# Substitutions in a nanobody against an archaeal BRCT domain-containing protein

The target is a BRCT domain-containing protein from a Euryarchaeota archaeon, possibly a single domain of it: MTHQASVRRARTQRTTRLTGFVVTWDVNSRDRAQSGRVRRFVYGDKTHVDGKLYTYPGFVHREGVRYLGQSVLFVTKGHLEALCGFLRSNGLVPVVTEAWLGRILRL

The starting binder is a nanobody (VHH) of 116 residues: QLQLVESGGGLVQAGGSLRLSCTASGSTDYMGWFRQGPGKEREFVAVIIVFDGDTYYVDSVKGRFTISRDNAKNTLYLQMNSLKSEDTAVYYCAAKDFYRGSKFYWGKGTRVTVSS

Backbone model:
């Protein structure tokens, strides 16, 4: 029986336009360590400890960060340097485009 | 491969304070503390996300315990204030490096005894 314990931050619903950046990158599929490290940082991770499941939030679960697709995130200005810094530290070249998102209509 | 060495445990009276330390031998992406009280399962206490410093705590320690890290020394701390007898446990440093997969690496633990 797997126990679940939450180690994550709840996302806040927004009713206003978000301005920021669309960040894209390409992982090297042959570098399993790089792709795994990027995946766990960006999308989160799960760990079993003594039969209990702990879920750790990824970068996408932070306020001001929105998952748009595989290797595609929208981030507000406060998160841009952190995301790009992480990607560069793993040998990736992020592509950054100024953008804004409309009103969020559902979860 | 990844070695974690805890220190700072001891005997302390209820209401007192204690700071635990944990030095890691290599890079980490998550570092945290678990504890195991007498006759109990090991439970989560706190974790820090190394890259940006975000922290998470179990509710029973919120406001009393503070997790922090010295990046230059690769050393994790747990400042424990307003200690209660329920905090008596062996405290384990835990760390995860996403390069090494999804499992935690563990220290040997440091004993904390809170007398009432």
């Amino acid at each position: 029986m797997t126990h679940q314990a939450s180690v994550r931050r709840a996302r806040t619903q927004r009713t206003t336009r978000l301005t920021g950046f669309v960040v894209t990158w390409d992982v090297n599929s042959r570098d399993r360590a790089q792709s795994g490290r990027v995946r766990r940082f960006v999308y989160g991770d799960k760990t079993h400890v003594d039969g209990k499941l702990y879920t750790y939030p990824g970068f996408v679960h932070r306020e001001g960060v929105r998952y748009l697709g595989q290797s595609v995130l929208f981030v507000t200005k406060g998160h841009l340097e952190a995301l790009c810094g992480f990607l560069r530290s793993n040998g990736l070249v992020p592509v950054v485009t100024e953008a804004w998102l409309g009103r969020i209509l559902r979860l | 491969q990844l070695q974690l060495v805890e220190s700072g445990g001891g005997l302390v009276q209820a209401g007192g304070s204690l700071r635990l330390s944990c030095t890691a031998s290599g890079s980490t992406d998550y570092m945290g503390w678990f504890r195991q009280g007498p006759g109990k399962e090991r439970e989560f206490v706190a974790v820090i996300i190394v890259f940006d410093g975000d922290t998470y705590y179990v509710d029973s320690v919120k406001g009393r315990f503070t997790i922090s890290r010295d990046n230059a020394k690769n050393t994790l701390y747990l400042q424990m204030n307003s200690l209660k007898s329920e905090d008596t446990a062996v405290y384990y440093c835990a760390a995860k490096d996403f390069y090494r997969g999804s499992k935690f690496y563990w220290g040997k633990g440091t004993r904390v005894t809170v007398s009432s």

The site on the target includes helical residues such as Ala33, Arg37, Arg40, Phe41 and Phe86, strand residues such as Asp45, Thr47, Val49, Tyr54 and Tyr56, and the loop residues Asp50, Pro57 and Arg62. Numbering runs sequentially along each chain, with no antibody scheme.

All structures and binding outcomes here are computed from modelled interfaces, and none is measured. Each round makes one substitution in the template, the best design so far, and is judged against it.

## Round 1: Y99S

Binder Tyr99 rests against target Ala33. Is predicted binding better after Y99S, or not?

Prediction: Better, yes. Ser99 keeps the Ala33 contact, and binder Ser102 gains a hydrogen bond to target Asp45. The ring seems unnecessary, and a small residue may let the loop settle more closely. Y99S enters the template.

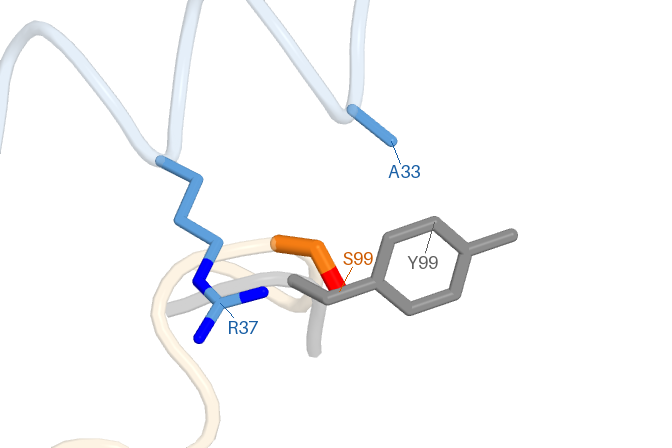
Y99S, with the old side chain in gray, the new one in orange and target Ala33 and Arg37 in blue. These views use one predicted model apiece and draw its polar contacts as dashes; the text counts only contacts that most of the models share.

## Round 2: D29E

Binder Asp29 forms a salt bridge with target Arg37. After D29E, how well is this binder expected to bind?

Prediction: Probably far less well than before. The variant cannot be placed reliably on the target, so its contacts are unknown. Glutamate keeps the charge but adds a methylene, which suggests that the salt bridge depends on reach. Asp29 stays.

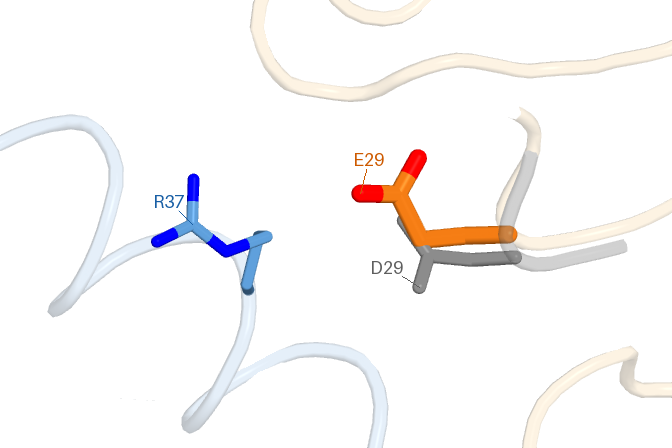
D29E beside target Arg37.

## Round 3: F98Y

Binder Phe98 lies against target Arg37, Arg40 and Phe41, and its backbone hydrogen-bonds to Arg40. Is any binding benefit predicted from F98Y?

Prediction: None. It's a liability. Tyr98 hydrogen-bonds to target Asp45 but loses the Phe41 contact and the backbone bond. Binder Asp29 loses its salt bridge, and binder Ser102 its bonds to target Asp45 and Thr47. The added hydroxyl may compete for Asp45 and pull the ring out of place. The template keeps Phe98.

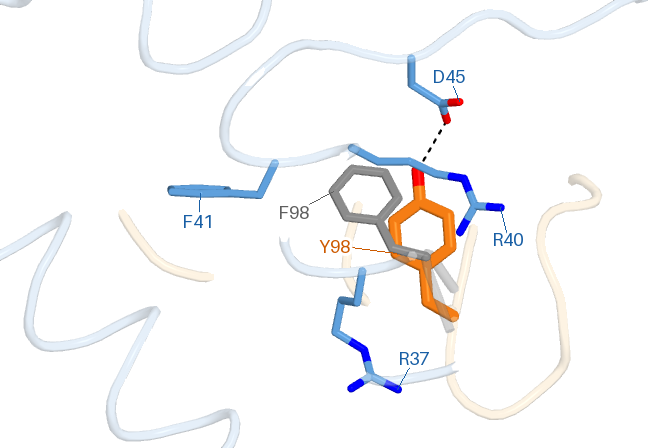
F98Y among target Arg37, Arg40, Phe41 and Asp45.

## Round 4: Y30F

Binder Tyr30 touches target Tyr56 and hydrogen-bonds to the backbone of target Pro57. Does Y30F make this a better or a worse binder in the model?

Prediction: A better binder. Phe30 still meets target Tyr56, without the hydrogen bond. Binder Ile49 gains contact with target Phe41, while binder Phe51 leaves target Ala82. Perhaps the bond does not repay the cost of taking the hydroxyl out of water. Y30F is carried forward.

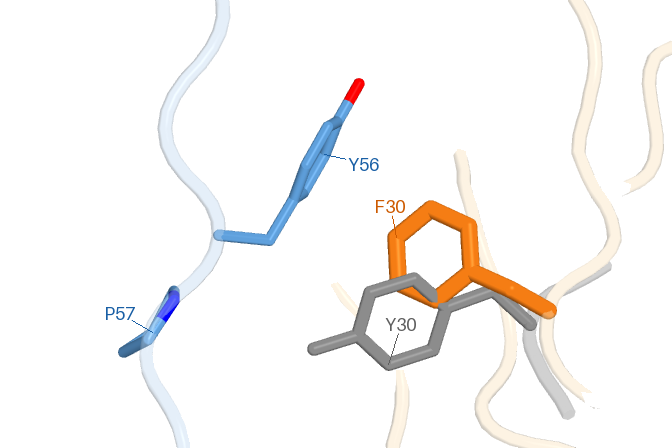
Y30F near target Tyr56 and Pro57.

## Round 5: D29N

Binder Asp29 both lies against target Arg37 and pairs with its charge. Is D29N something I'd regret ordering, going by predicted binding?

Prediction: Probably; binding gets much worse. No dependable bound arrangement emerges. Asparagine is about the size of aspartate but neutral, so the negative charge appears to matter as well as the length. The template is unchanged.

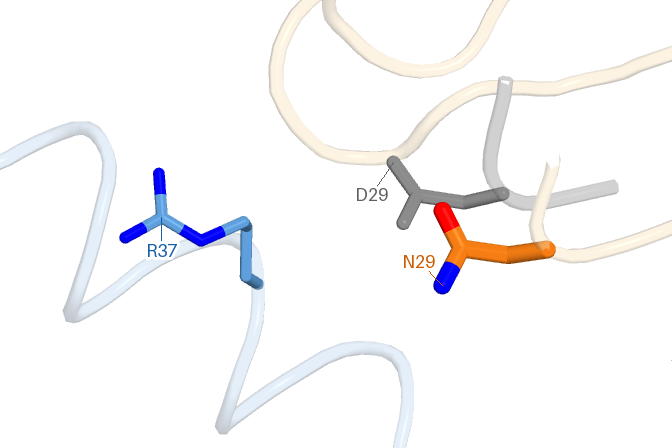
D29N next to target Arg37.

## Round 6: F98Y

In the template that now carries Phe30, binder Phe98 still touches target Arg37, Arg40 and Phe41. Is predicted binding better after F98Y in this setting, or not?

Prediction: Not better; it's far worse. Tyr98 again loses Phe41 and the backbone bond to Arg40, and binder Ser102 loses its hydrogen bonds to target Arg40, Asp45 and Thr47. A hydroxyl at the ring's tip seems to disturb the surrounding loop in both backgrounds. Phe98 remains.

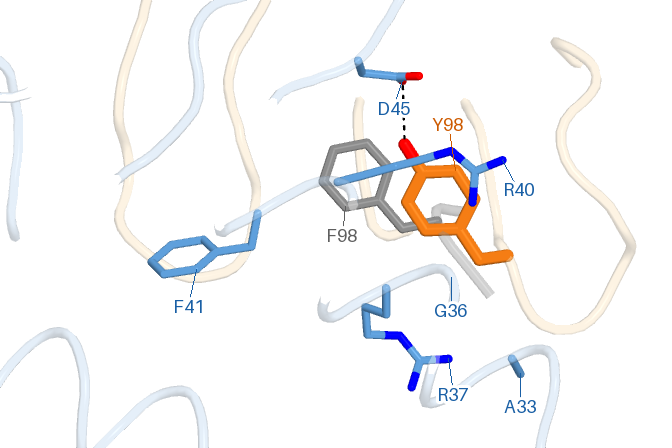
F98Y with target Ala33, Gly36, Arg37, Arg40, Phe41 and Asp45.

## Round 7: K96L

Binder Lys96 makes a salt bridge with target Asp45, and both touches and hydrogen-bonds to target Thr47. After K96L, how well is the nanobody expected to bind?

Prediction: Probably better than before. Leu96 trades those interactions for contact with target Tyr56. Binder Ser102 now presses against Asp45 and hydrogen-bonds to that tyrosine, and binder Arg42 reaches target Val49. Burying a charge is costly, so a medium-sized hydrophobic side chain beside the ring may be worth more than the salt bridge. K96L joins the template.

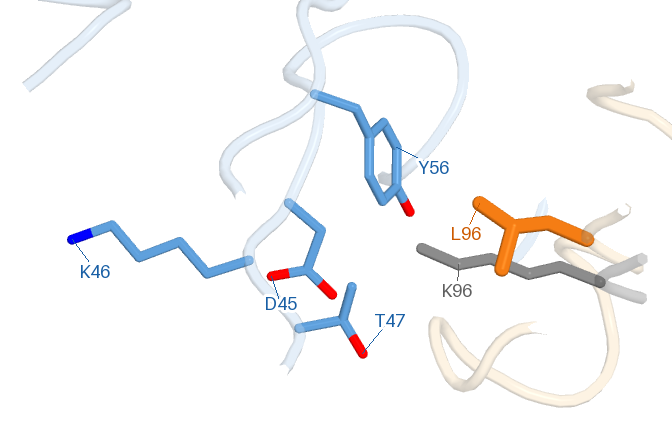
K96L with target Asp45, Lys46, Thr47 and Tyr56.

## Round 8: R100G

Binder Arg100 only grazes target Arg40. Is there any predicted binding benefit from R100G?

Prediction: No, it does harm. Gly100 makes no lasting contact with the target, and binder Ser102 no longer rests on target Tyr56. These small changes explain little, though glycine's flexibility may loosen the loop. Arg100 is retained.

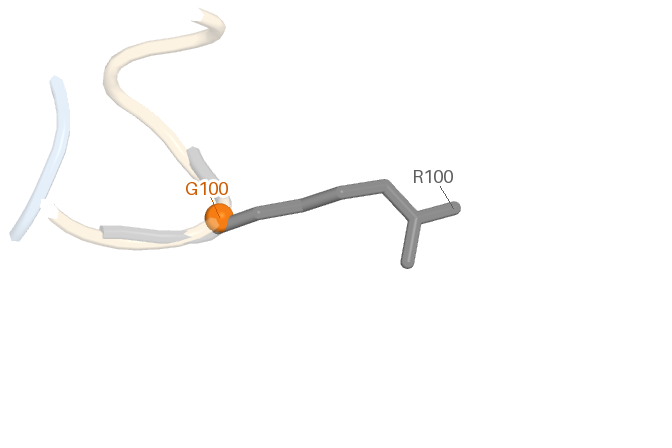
R100G, with no target residue near enough to be drawn.

## Round 9: Y56P

The binder's own Tyr56 sits against target Pro57. Would Y56P be expected to give a better or a worse binder?

Prediction: A worse binder. Pro56 has no stable hold on the target, and binder Phe51 loses contact with target Phe41. Aromatic rings pack well against proline, so losing this one is a likely cost. The new proline may also distort the binder's backbone. The template keeps its tyrosine.

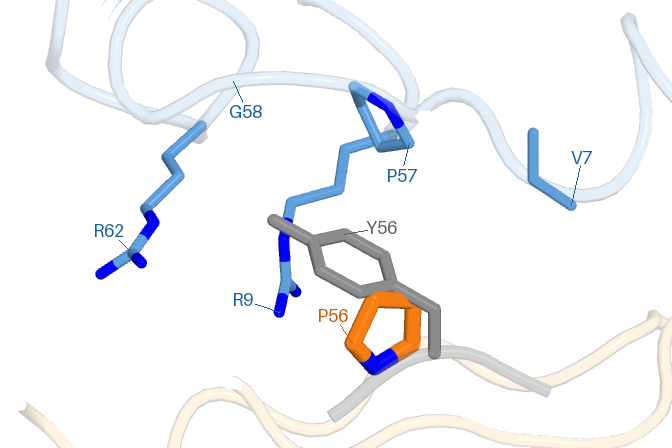
Binder Y56P near target Val7, Arg9, Pro57, Gly58 and Arg62.

## Round 10: L96W

Binder Leu96 leans on target Tyr56. Would I regret ordering L96W, as far as modelled binding goes?

Prediction: Probably; binding falls sharply. The model finds no trustworthy placement for this variant. Tryptophan is much bulkier than leucine and plausibly overfills the space, so hydrophobic character alone seems insufficient. Leu96 stays.

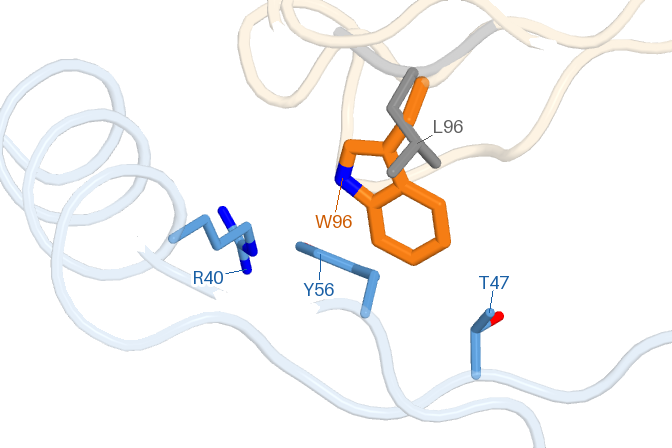
L96W laid onto the earlier design's pose, with target Arg40, Thr47 and Tyr56.

## Round 11: D29G

Binder Asp29 still lies against target Arg37 in a salt bridge. Is computed binding better after D29G, or not?

Prediction: No, it's much worse. How the variant would sit on the target is uncertain. Glycine removes the side chain altogether, and alongside the glutamate and asparagine results this points to a need for a short, negatively charged residue. Asp29 is kept.

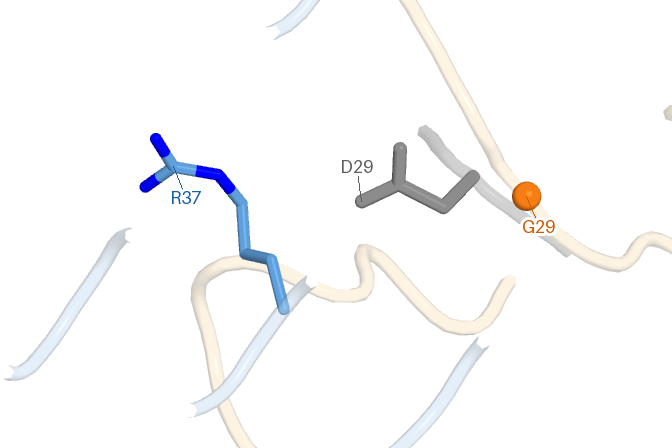
D29G alongside target Arg37.

## Round 12: F30M

Binder Phe30 contacts target Tyr56. After F30M, how well is this design predicted to bind?

Prediction: Probably better than before. Met30 keeps the same partner, while binder Phe104 loses contact with target Tyr54. The contacts do not account for the gain, though flexible methionine may fit against target Tyr56 more comfortably than a rigid ring. Met30 becomes part of the template.

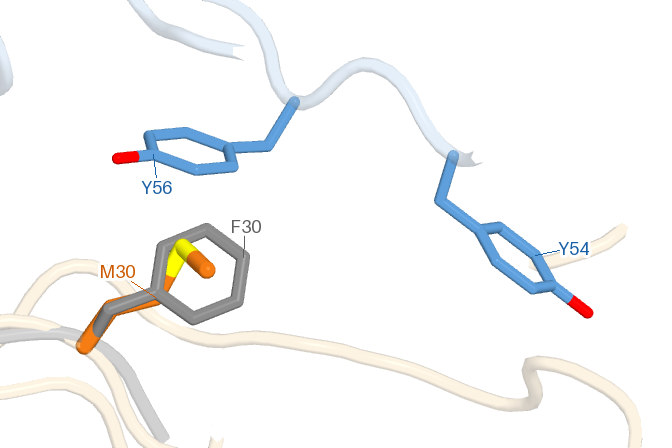
F30M beside target Tyr54 and Tyr56.

## Round 13: F51E

Binder Phe51 covers a helical patch formed by target Phe41, Ala82, Gly85 and Phe86. Does F51E bring any predicted binding benefit?

Prediction: None. It's a drawback. Glu51 still touches Phe41 and Phe86 and hydrogen-bonds to the Phe86 backbone, but it loses Ala82 and Gly85. Binder Ser99 gains contact with target Arg37. These additions apparently cannot offset putting a charge on a largely nonpolar surface. Phe51 stays in the template.

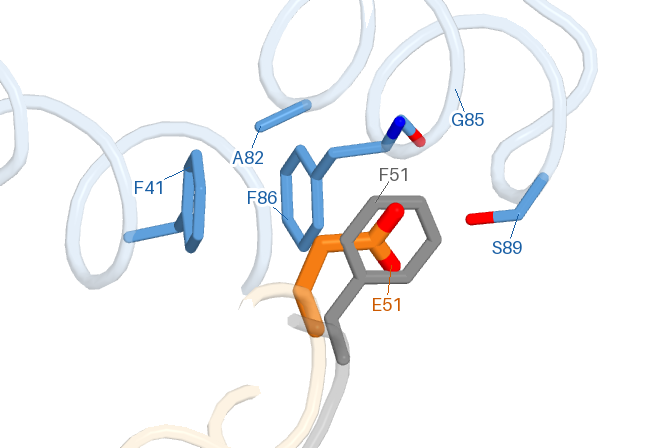
F51E with target Phe41, Ala82, Gly85, Phe86 and Ser89.

## Round 14: K103I

Binder Lys103 just brushes target Thr47. Does K103I turn the template into a better or a worse binder in the model?

Prediction: Neither; it stays comparable. Ile103 makes the same marginal contact. The side chain probably lies too far toward the edge of the interface for its charge or shape to count for much. Lys103 remains.

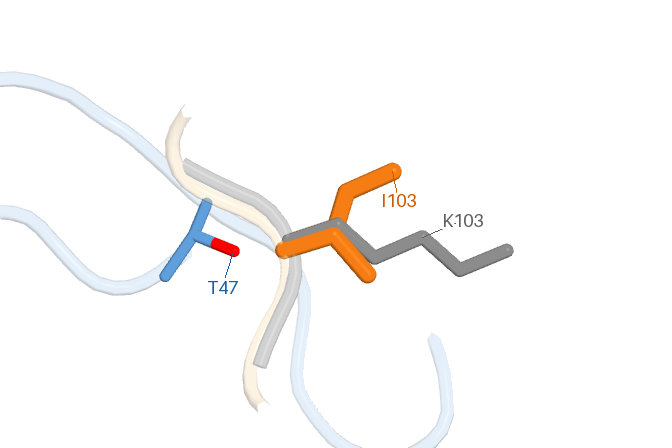
K103I near target Thr47.

## Round 15: S99A

Binder Ser99 touches target Ala33. Is S99A an order I'd regret, in terms of expected binding?

Prediction: Not really; binding is about the same. Ala99 keeps the contact, so the serine hydroxyl appears dispensable. This supports small size as the reason serine outranks tyrosine here. The template retains Ser99.

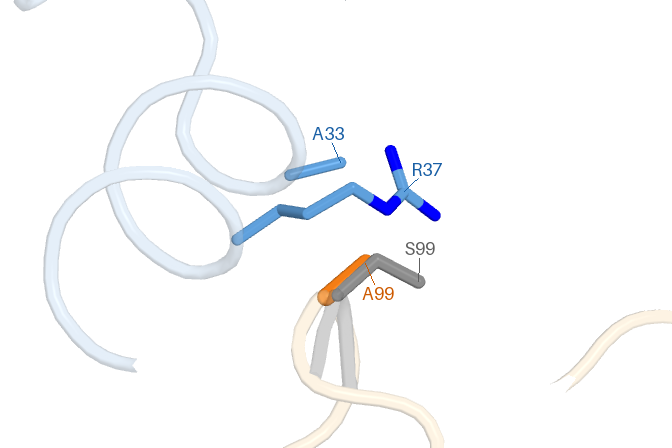
S99A next to target Ala33 and Arg37.

## Round 16: F98W

Binder Phe98 now nestles among target Arg37, Arg40, Phe41 and Tyr56, with its backbone bonded to Arg40. Is predicted binding better after F98W, or not?

Prediction: Not better; essentially unchanged. Trp98 preserves all these interactions and adds a hydrogen bond to target Tyr56. Target Arg37 gains packing from binder Ser99 and loses it from binder Asp29. There seems to be room for a larger ring, provided the Phe41 contact and backbone bond survive, as they do not with tyrosine. Phe98 stays.

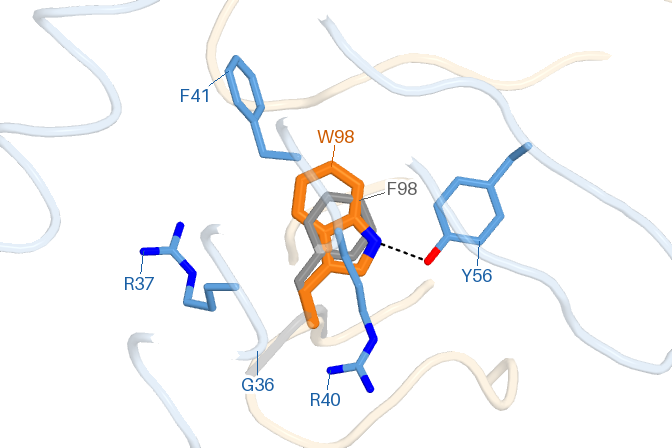
F98W among target Gly36, Arg37, Arg40, Phe41 and Tyr56.

## Round 17: F98I

Binder Phe98 has the same target neighbors: Arg37, Arg40, Phe41 and Tyr56. After F98I, how well is this binder expected to bind?

Prediction: Probably far less well than before. No reliable complex is obtained. Isoleucine is hydrophobic, but it is shorter and branched near the backbone, and it likely cannot replace a flat ring among arginines and aromatic residues. The template keeps Phe98.

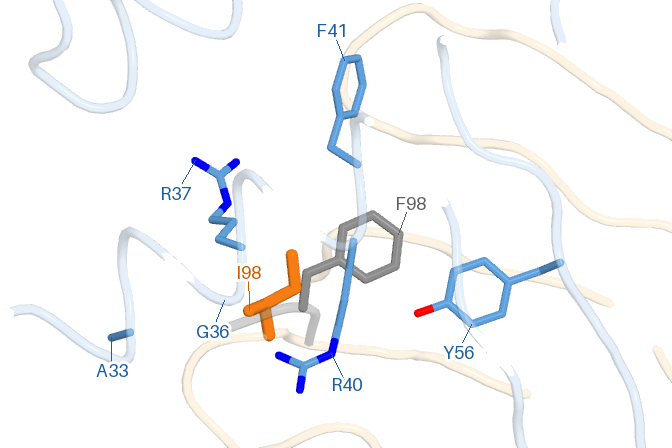
F98I laid onto the earlier design's pose, with target Ala33, Gly36, Arg37, Arg40, Phe41 and Tyr56.

## The final design: Y30M, K96L and Y99S

The best design overall is the template from round 12: QLQLVESGGGLVQAGGSLRLSCTASGSTDMMGWFRQGPGKEREFVAVIIVFDGDTYYVDSVKGRFTISRDNAKNTLYLQMNSLKSEDTAVYYCAALDFSRGSKFYWGKGTRVTVSS

It is predicted to bind far better than the starting nanobody, and its interface is modelled with confidence.

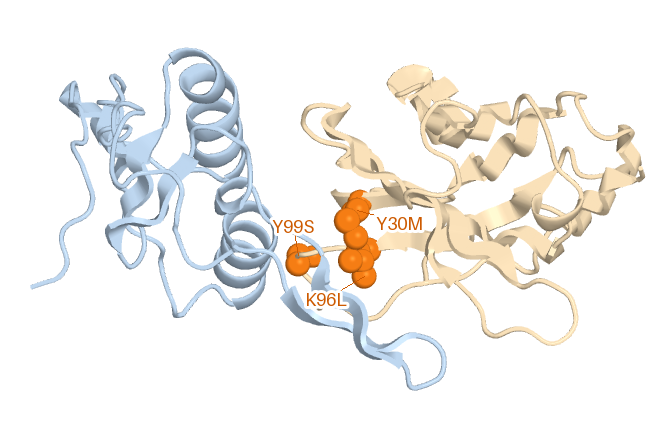
The final complex, with the target in pale blue, the binder in pale orange and the side chains that differ from the start as orange spheres.

## What this target wants from a binder

Against the target's helices, the predictions favor aspartate at binder position 29 to pair with target Arg37. They favor phenylalanine, or comparably tryptophan, at binder position 98 to sit among target Arg37, Arg40 and Phe41. Binder Phe51 suits the nonpolar patch around target Phe86, and a small serine or alanine at binder position 99 suits target Ala33.

Around target Tyr56, they favor medium-sized hydrophobic side chains: methionine at binder position 30 and leucine at 96. Both displace residues that make polar interactions, so a hydrogen bond or salt bridge is not automatically worth keeping. Binder Tyr56 and Arg100 are best retained, while position 103 accepts lysine or isoleucine. Binder Ser102 supplies hydrogen bonds, binder Phe34, Phe44, Phe104 and Trp106 cover the target's strands, and binder Arg42, Asp52 and Asp54 form salt bridges with its loops, although no round tests these residues directly.

In the binder, the predictions argue most strongly against lengthening, neutralizing or removing the Asp29 side chain, against tyrosine or isoleucine at 98, and against tryptophan at 96. They also disfavor glutamate at 51, proline at 56 and glycine at 100.